Researcher: The target is a helix-hairpin-helix DNA-binding motif class 1 domain-containing protein from Moraxella lincolnii, possibly just one domain of it.

Target sequence: MVVIIATINAMLTYTPLMLTSLLKSDCMQYDEQHRPMVNINRADEATLTTLEGIGSSKAQAIILYREMFGGFANVDELAKVKGIGQKTVDNNRDRLSVID

Starting antibody Fv: VH: EVQLVESGGGLIQPGGSLRLSCVVSGFTIRRYRISWIRQAPGKGLEWVSVINRAGKTYYADSVKGRFTISRDSSQNTLYLQMNSLRAEDTAVYYCARISGTLDAWGQGTLVTVSS VL: DIQMTQSPSPLSASVGDRVTITCQASQDIDNHVNWYQQKPGKAPKLLIHDASKLQAGVPSRFSGSGSGTDFTFTISSLQPEDIATYYCQQEDTLYLTFGGGTKVEIK

How does the antibody sit?

Modeller: All the structures and outcomes here are computed, and none is measured. Numbering runs sequentially along each chain, and antibody residues are marked heavy or light.

Heavy R33, heavy N52 and light L94 gather around target F69, while heavy N52 and Y58 hydrogen-bond to the backbone of target M68. Heavy R53 lies along the target's G70 to F72 loop, heavy Y32 rests on A73, and heavy S99 hydrogen-bonds to N74. Light D50 and E91 form salt bridges with target K80, and light D92 with K82. This design is our template until a mutant beats it.

Researcher: Take heavy R to F at position 53 with heavy S to D at position 99. Is that predicted to bind better?

Modeller: No, worse. Phenylalanine lacks the side-chain donors that heavy R53 offers the target's loop backbone, and aspartate puts a charge where heavy S99 bonds to target N74. Either could hurt, but the mutant has no reliable pose to inspect.

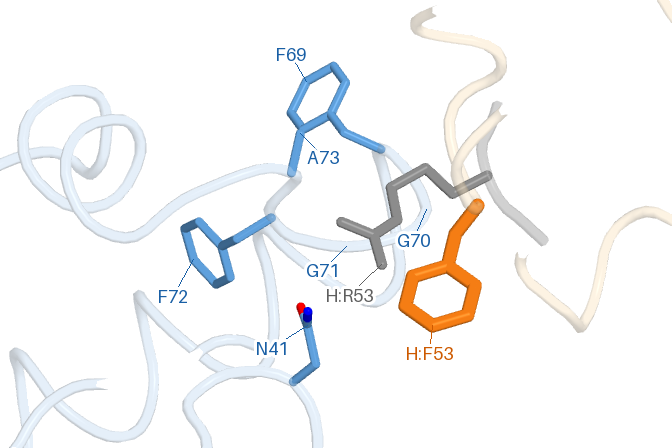
Heavy R to F at position 53 near target F69 to A73, with old side chains gray, new ones orange and target residues blue. Each close-up shows one of several predicted models, with close polar atoms joined by dashes; a bond that most other predictions lack is treated as absent in the text.

Researcher: Would dropping heavy Y to W at position 58 with light L to I at position 94 mean missing a better binder?

Modeller: No, predicted binding declines. Tryptophan removes the hydroxyl available to target M68's backbone, and isoleucine moves a branch closer to the main chain beside M68 and F69. The fit may suffer, though the new pose is too uncertain to tell.

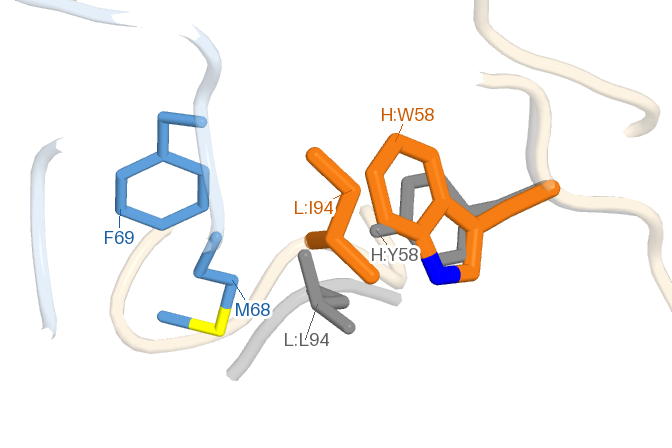
Heavy Y to W at position 58 and light L to I at position 94, with target M68 and F69.

Researcher: Where does heavy R to L at position 31 with heavy Y to W at position 32 land relative to the template?

Modeller: Below it in the predictions. In CDR-H1, heavy R31 only grazes the target, whereas heavy Y32 packs against A73. A larger ring might fit poorly there, but without a trustworthy pose I can't blame either mutation.

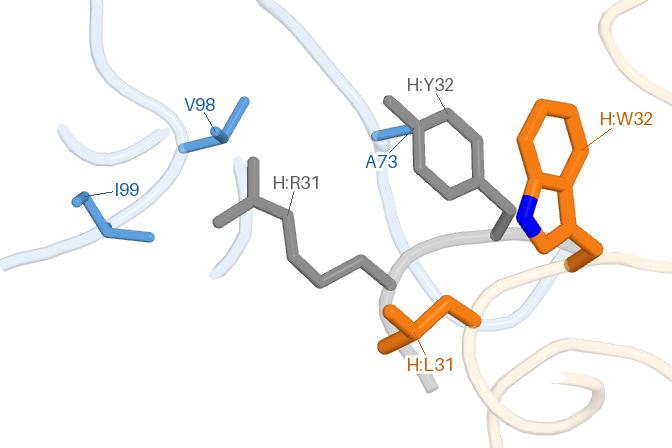
Heavy R to L at position 31 and Y to W at position 32, with target A73, V98 and I99.

Researcher: Is heavy R to Q at position 33 with heavy G to Y at position 100 predicted to be better?

Modeller: No, comparable. Glutamine keeps the packing on target F69. Heavy G100 in CDR-H3 hardly reaches the target, while tyrosine covers D76, E77 and K80 and makes a backbone hydrogen bond to K80. Heavy R53 rearranges its bonds and heavy Y32 loses target A73, so gains and losses may cancel.

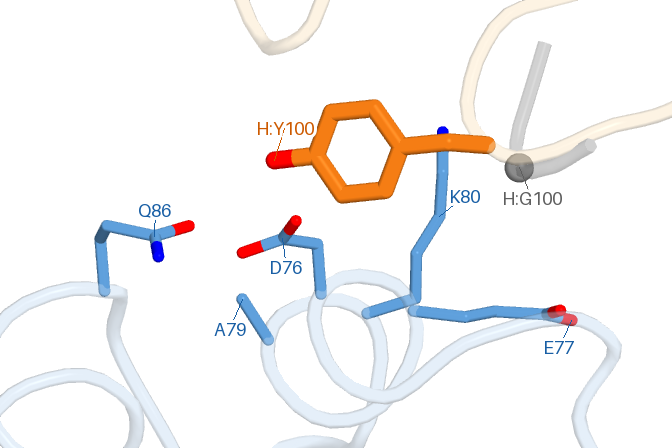
Heavy G to Y at position 100, with target D76, E77 and K80.

Researcher: Would I miss a better binder by skipping heavy G to L at position 100 with light L to P at position 94?

Modeller: Yes, it is predicted to bind better, and it becomes the template. Leucine packs against target E77 and K80, with a backbone hydrogen bond to K80. Proline keeps the contact with target M68 and F69 and may stiffen CDR-L3. Heavy R53 also gains a salt bridge to target E77. Added packing and rigidity are both plausible causes, and the pair doesn't separate them.

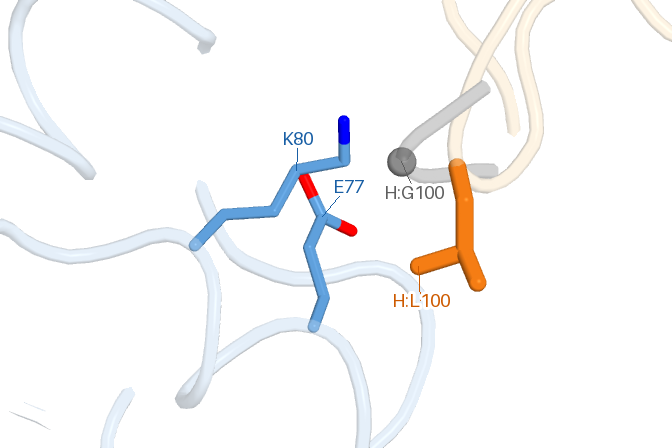
Heavy G to L at position 100, with target E77 and K80.

Researcher: Where does heavy R to Y at position 31 land?

Modeller: On par with the template, as modelled. Arginine brushes target A73, V98 and I99, and tyrosine brushes only A73. Neither seems to contribute much at this edge.

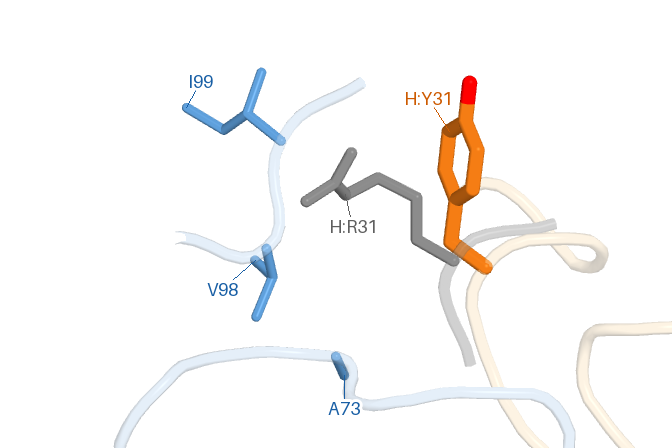
Heavy R to Y at position 31, with target A73, V98 and I99.

Researcher: Is heavy R to F at position 31 predicted to be better?

Modeller: No, comparable. The ring makes no lasting contact with the target, although heavy Y58 gains packing on target M68. A hydrophobic side chain presumably offers little when it isn't buried.

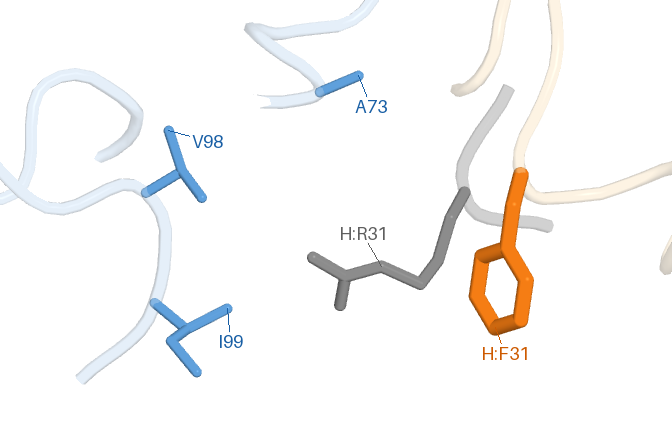
Heavy R to F at position 31, with target A73, V98 and I99.

Researcher: Would dropping heavy N to H at position 52 with heavy A to R at position 54 cost us a better binder?

Modeller: No, predicted binding falls. In CDR-H2, histidine hydrogen-bonds to the backbone of target F69 instead of M68 and loses asparagine's packing on G70. Arginine packs on G70, which alanine only skims, and bonds to the backbone of target N41. The ring may sit awkwardly, but the two effects are entangled.

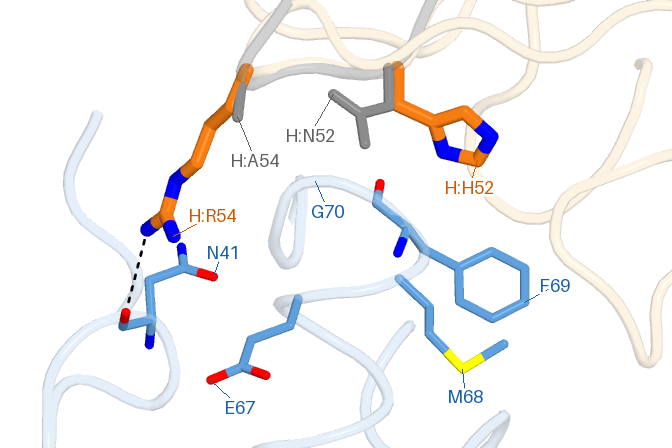
Heavy N to H at position 52 and A to R at position 54, with target N41 and E67 to G70.

Researcher: Where does heavy A to K at position 54 fall?

Modeller: Level with the template in the predictions. Lysine packs on target G70 but forms no salt bridge, and heavy N52 loses its bond to target M68. There appears to be room for a long side chain, with no net benefit from this one.

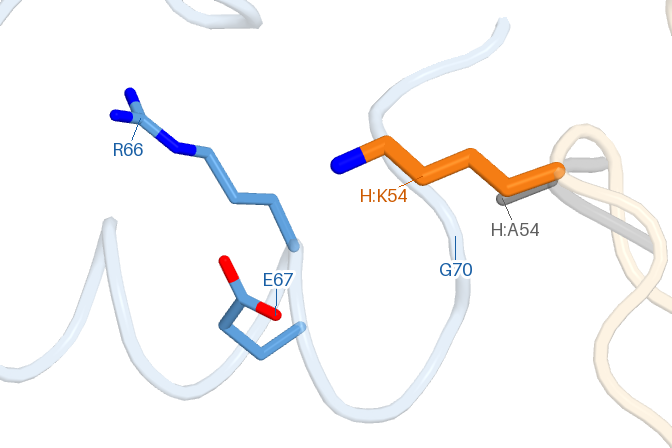
Heavy A to K at position 54, with target R66, E67 and G70.

Researcher: Is heavy N to G at position 52 with heavy Y to W at position 58 predicted to be better?

Modeller: No, worse, and its pose is unreliable. The mutations replace both residues that bond to target M68's backbone, and glycine leaves no side chain to pack on F69 and G70. Tryptophan has now appeared in two weaker mutants, though never alone.

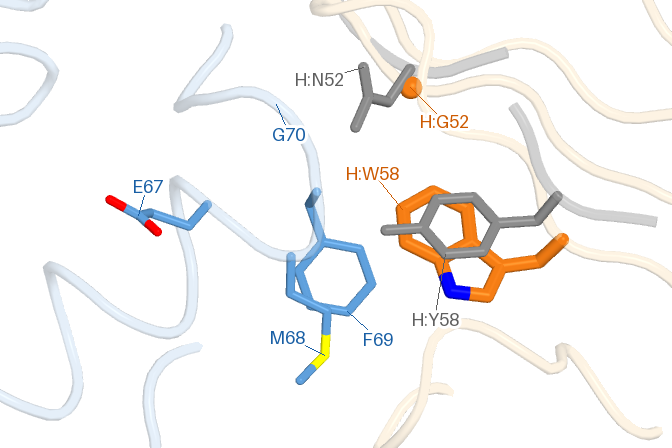
Heavy N to G at position 52 and Y to W at position 58, with target E67 to G70.

Researcher: Would leaving out light P to R at position 94 mean missing a better binder?

Modeller: No, it is expected to bind less well. Proline touches both target M68 and F69, while arginine keeps only M68. A flexible, charged side chain probably suits this nonpolar patch poorly.

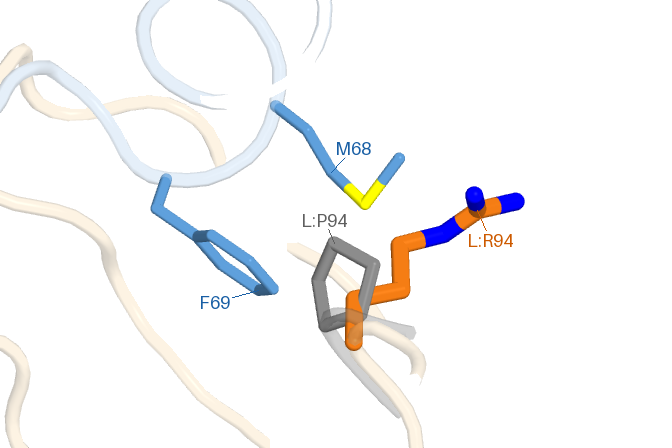
Light P to R at position 94, with target M68 and F69.

Researcher: Where does heavy N to Y at position 52 with heavy A to T at position 54 land?

Modeller: Far below the template in predicted binding. No dependable pose emerges. Since heavy position 54 tolerates lysine, I suspect tyrosine crowds the spot where asparagine meets target F69 and G70, though branched threonine could contribute.

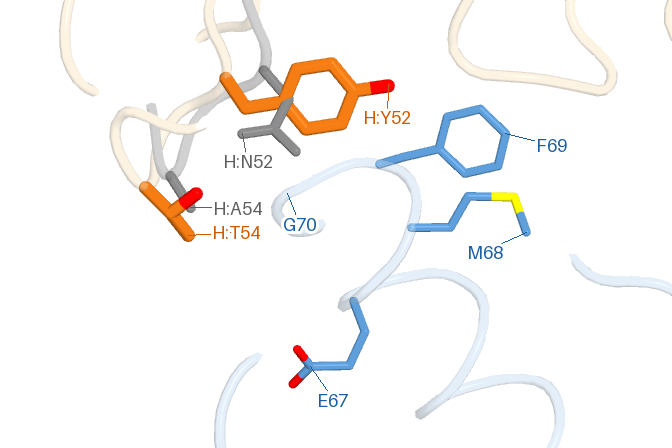
Heavy N to Y at position 52 and A to T at position 54, with target E67 to G70.

Researcher: Is heavy N to D at position 52 predicted to be better?

Modeller: Yes, far better, and it becomes the template. Aspartate keeps the packing on target F69 and G70 but loses the hydrogen bond to M68. Heavy L100 gains contact with target D76, and heavy R53 trades its links to target G71 and E77 for a bond to F72's backbone. These shifts don't explain so large a gain. Perhaps the negative charge steadies a site flanked by heavy R33 and R53, without adding bulk.

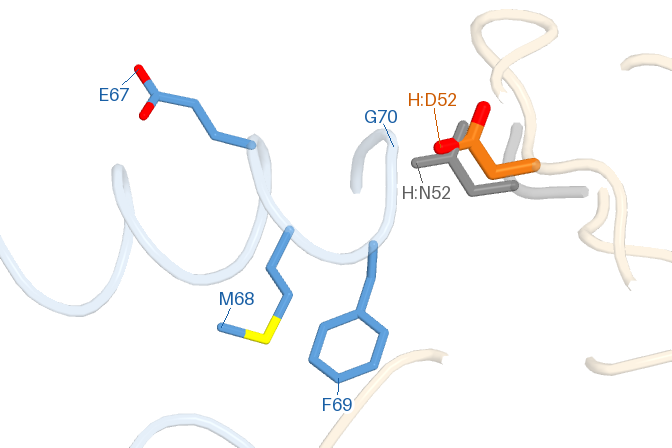
Heavy N to D at position 52, with target E67 to G70.

Researcher: If I drop heavy L to K at position 100, do I miss a better binder?

Modeller: No, predicted binding falls sharply. Leucine covers target D76, E77 and K80, whereas lysine touches only K80 and loses the backbone hydrogen bond. Light H32 also comes away from K80. Despite the nearby acids, no salt bridge forms, so this spot seems to favor packing over a positive charge beside target K80.

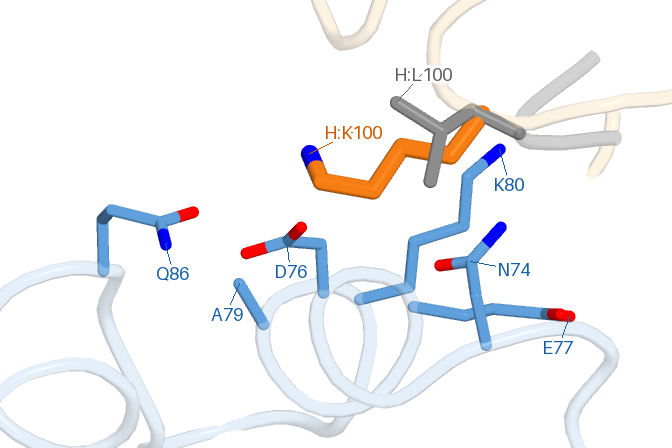
Heavy L to K at position 100, with target D76, E77 and K80.

Researcher: Where does heavy R to M at position 53 with heavy A to R at position 54 land?

Modeller: Above the template in the predictions, so both mutations carry forward. Methionine gives up the hydrogen bond to target F72 but extends the packing from F72 and A73 to G71. The new arginine packs on target G70, bonds to its backbone and forms a salt bridge with E67, despite lying near the positive R66. That same arginine appeared in a weaker mutant with histidine at heavy position 52, so its value may depend on its neighbors. Neither mutation gets sole credit.

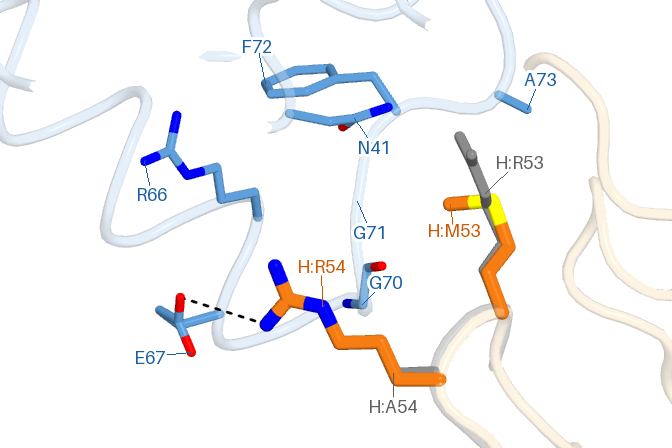
Heavy R to M at position 53 and A to R at position 54, with target R66, E67 and G70 to A73.

Researcher: Is light D to Y at position 92 predicted to be better?

Modeller: No, comparable. In this template the aspartate no longer pairs with target K82, and both it and tyrosine merely graze M68 and F69. There seems little to gain or lose.

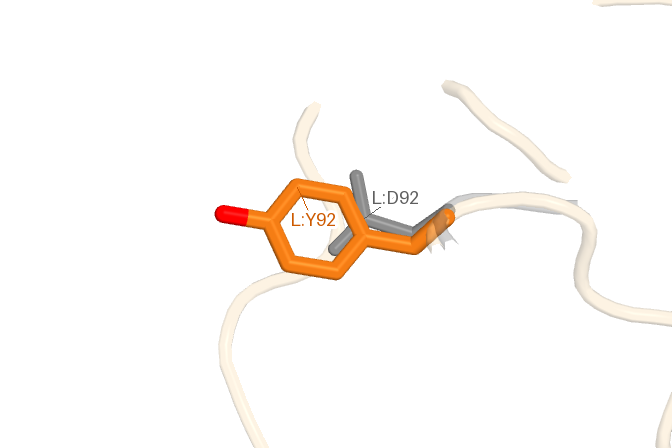
Light D to Y at position 92, with no target residue close enough to be drawn.

Researcher: Would dropping light P to L at position 94 mean missing a better binder?

Modeller: No, predicted binding drops steeply. Restoring leucine keeps contact with target F69 but loses M68. Heavy R33 and D52 stop packing on F69, and heavy R54 loses its bond to target G70, although heavy R33 gains hydrogen bonds to the target backbone. With arginine also weaker here, proline's compact, rigid ring seems to matter beyond being nonpolar.

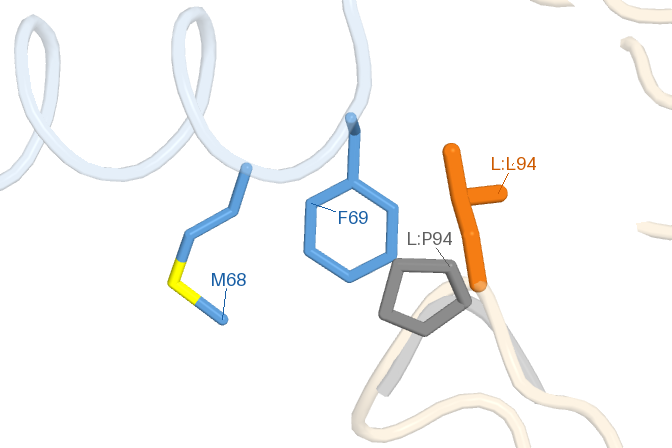
Light P to L at position 94, with target M68 and F69.

Researcher: Which design is best overall?

Modeller: The one carrying heavy D52, M53, R54 and L100 with light P94. It is predicted to bind far better than the start, with a confidently modelled interface.

Final sequences: VH: EVQLVESGGGLIQPGGSLRLSCVVSGFTIRRYRISWIRQAPGKGLEWVSVIDMRGKTYYADSVKGRFTISRDSSQNTLYLQMNSLRAEDTAVYYCARISLTLDAWGQGTLVTVSS VL: DIQMTQSPSPLSASVGDRVTITCQASQDIDNHVNWYQQKPGKAPKLLIHDASKLQAGVPSRFSGSGSGTDFTFTISSLQPEDIATYYCQQEDTPYLTFGGGTKVEIK

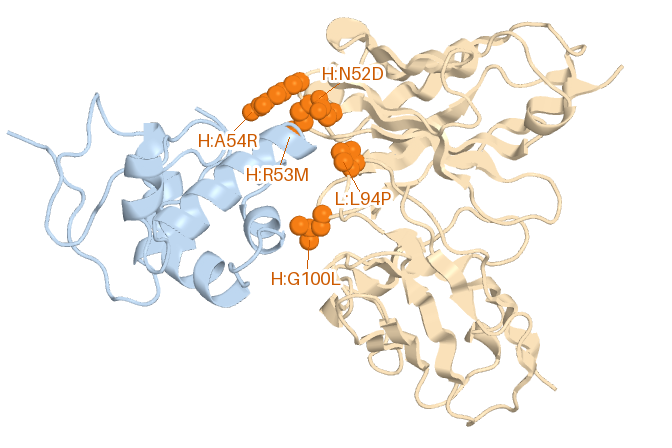
The final complex, with the target pale blue, the antibody pale orange and side chains that differ from the start as orange spheres.

Researcher: What does this target want from a binder?

Modeller: The predictions favor compact residues around target M68 and F69, namely proline at light 94 and aspartate at heavy 52, supported by heavy R33 and Y58. Along target E67 to A73, they favor flexible, nonpolar methionine at heavy 53 together with arginine at heavy 54, which reaches E67. At target D76, E77 and K80, they favor leucine at heavy 100, with acidic light D50 and E91 pairing with K80. Heavy Y32 and S99 keep their contacts with target A73 and N74.

Aromatics at heavy 31 or light 92 bring no predicted gain. The predictions argue against lysine at heavy 100 and arginine or leucine at light 94. They also disfavor rings or glycine at heavy 52 and tryptophan at heavy 58, though that evidence comes only from paired mutations.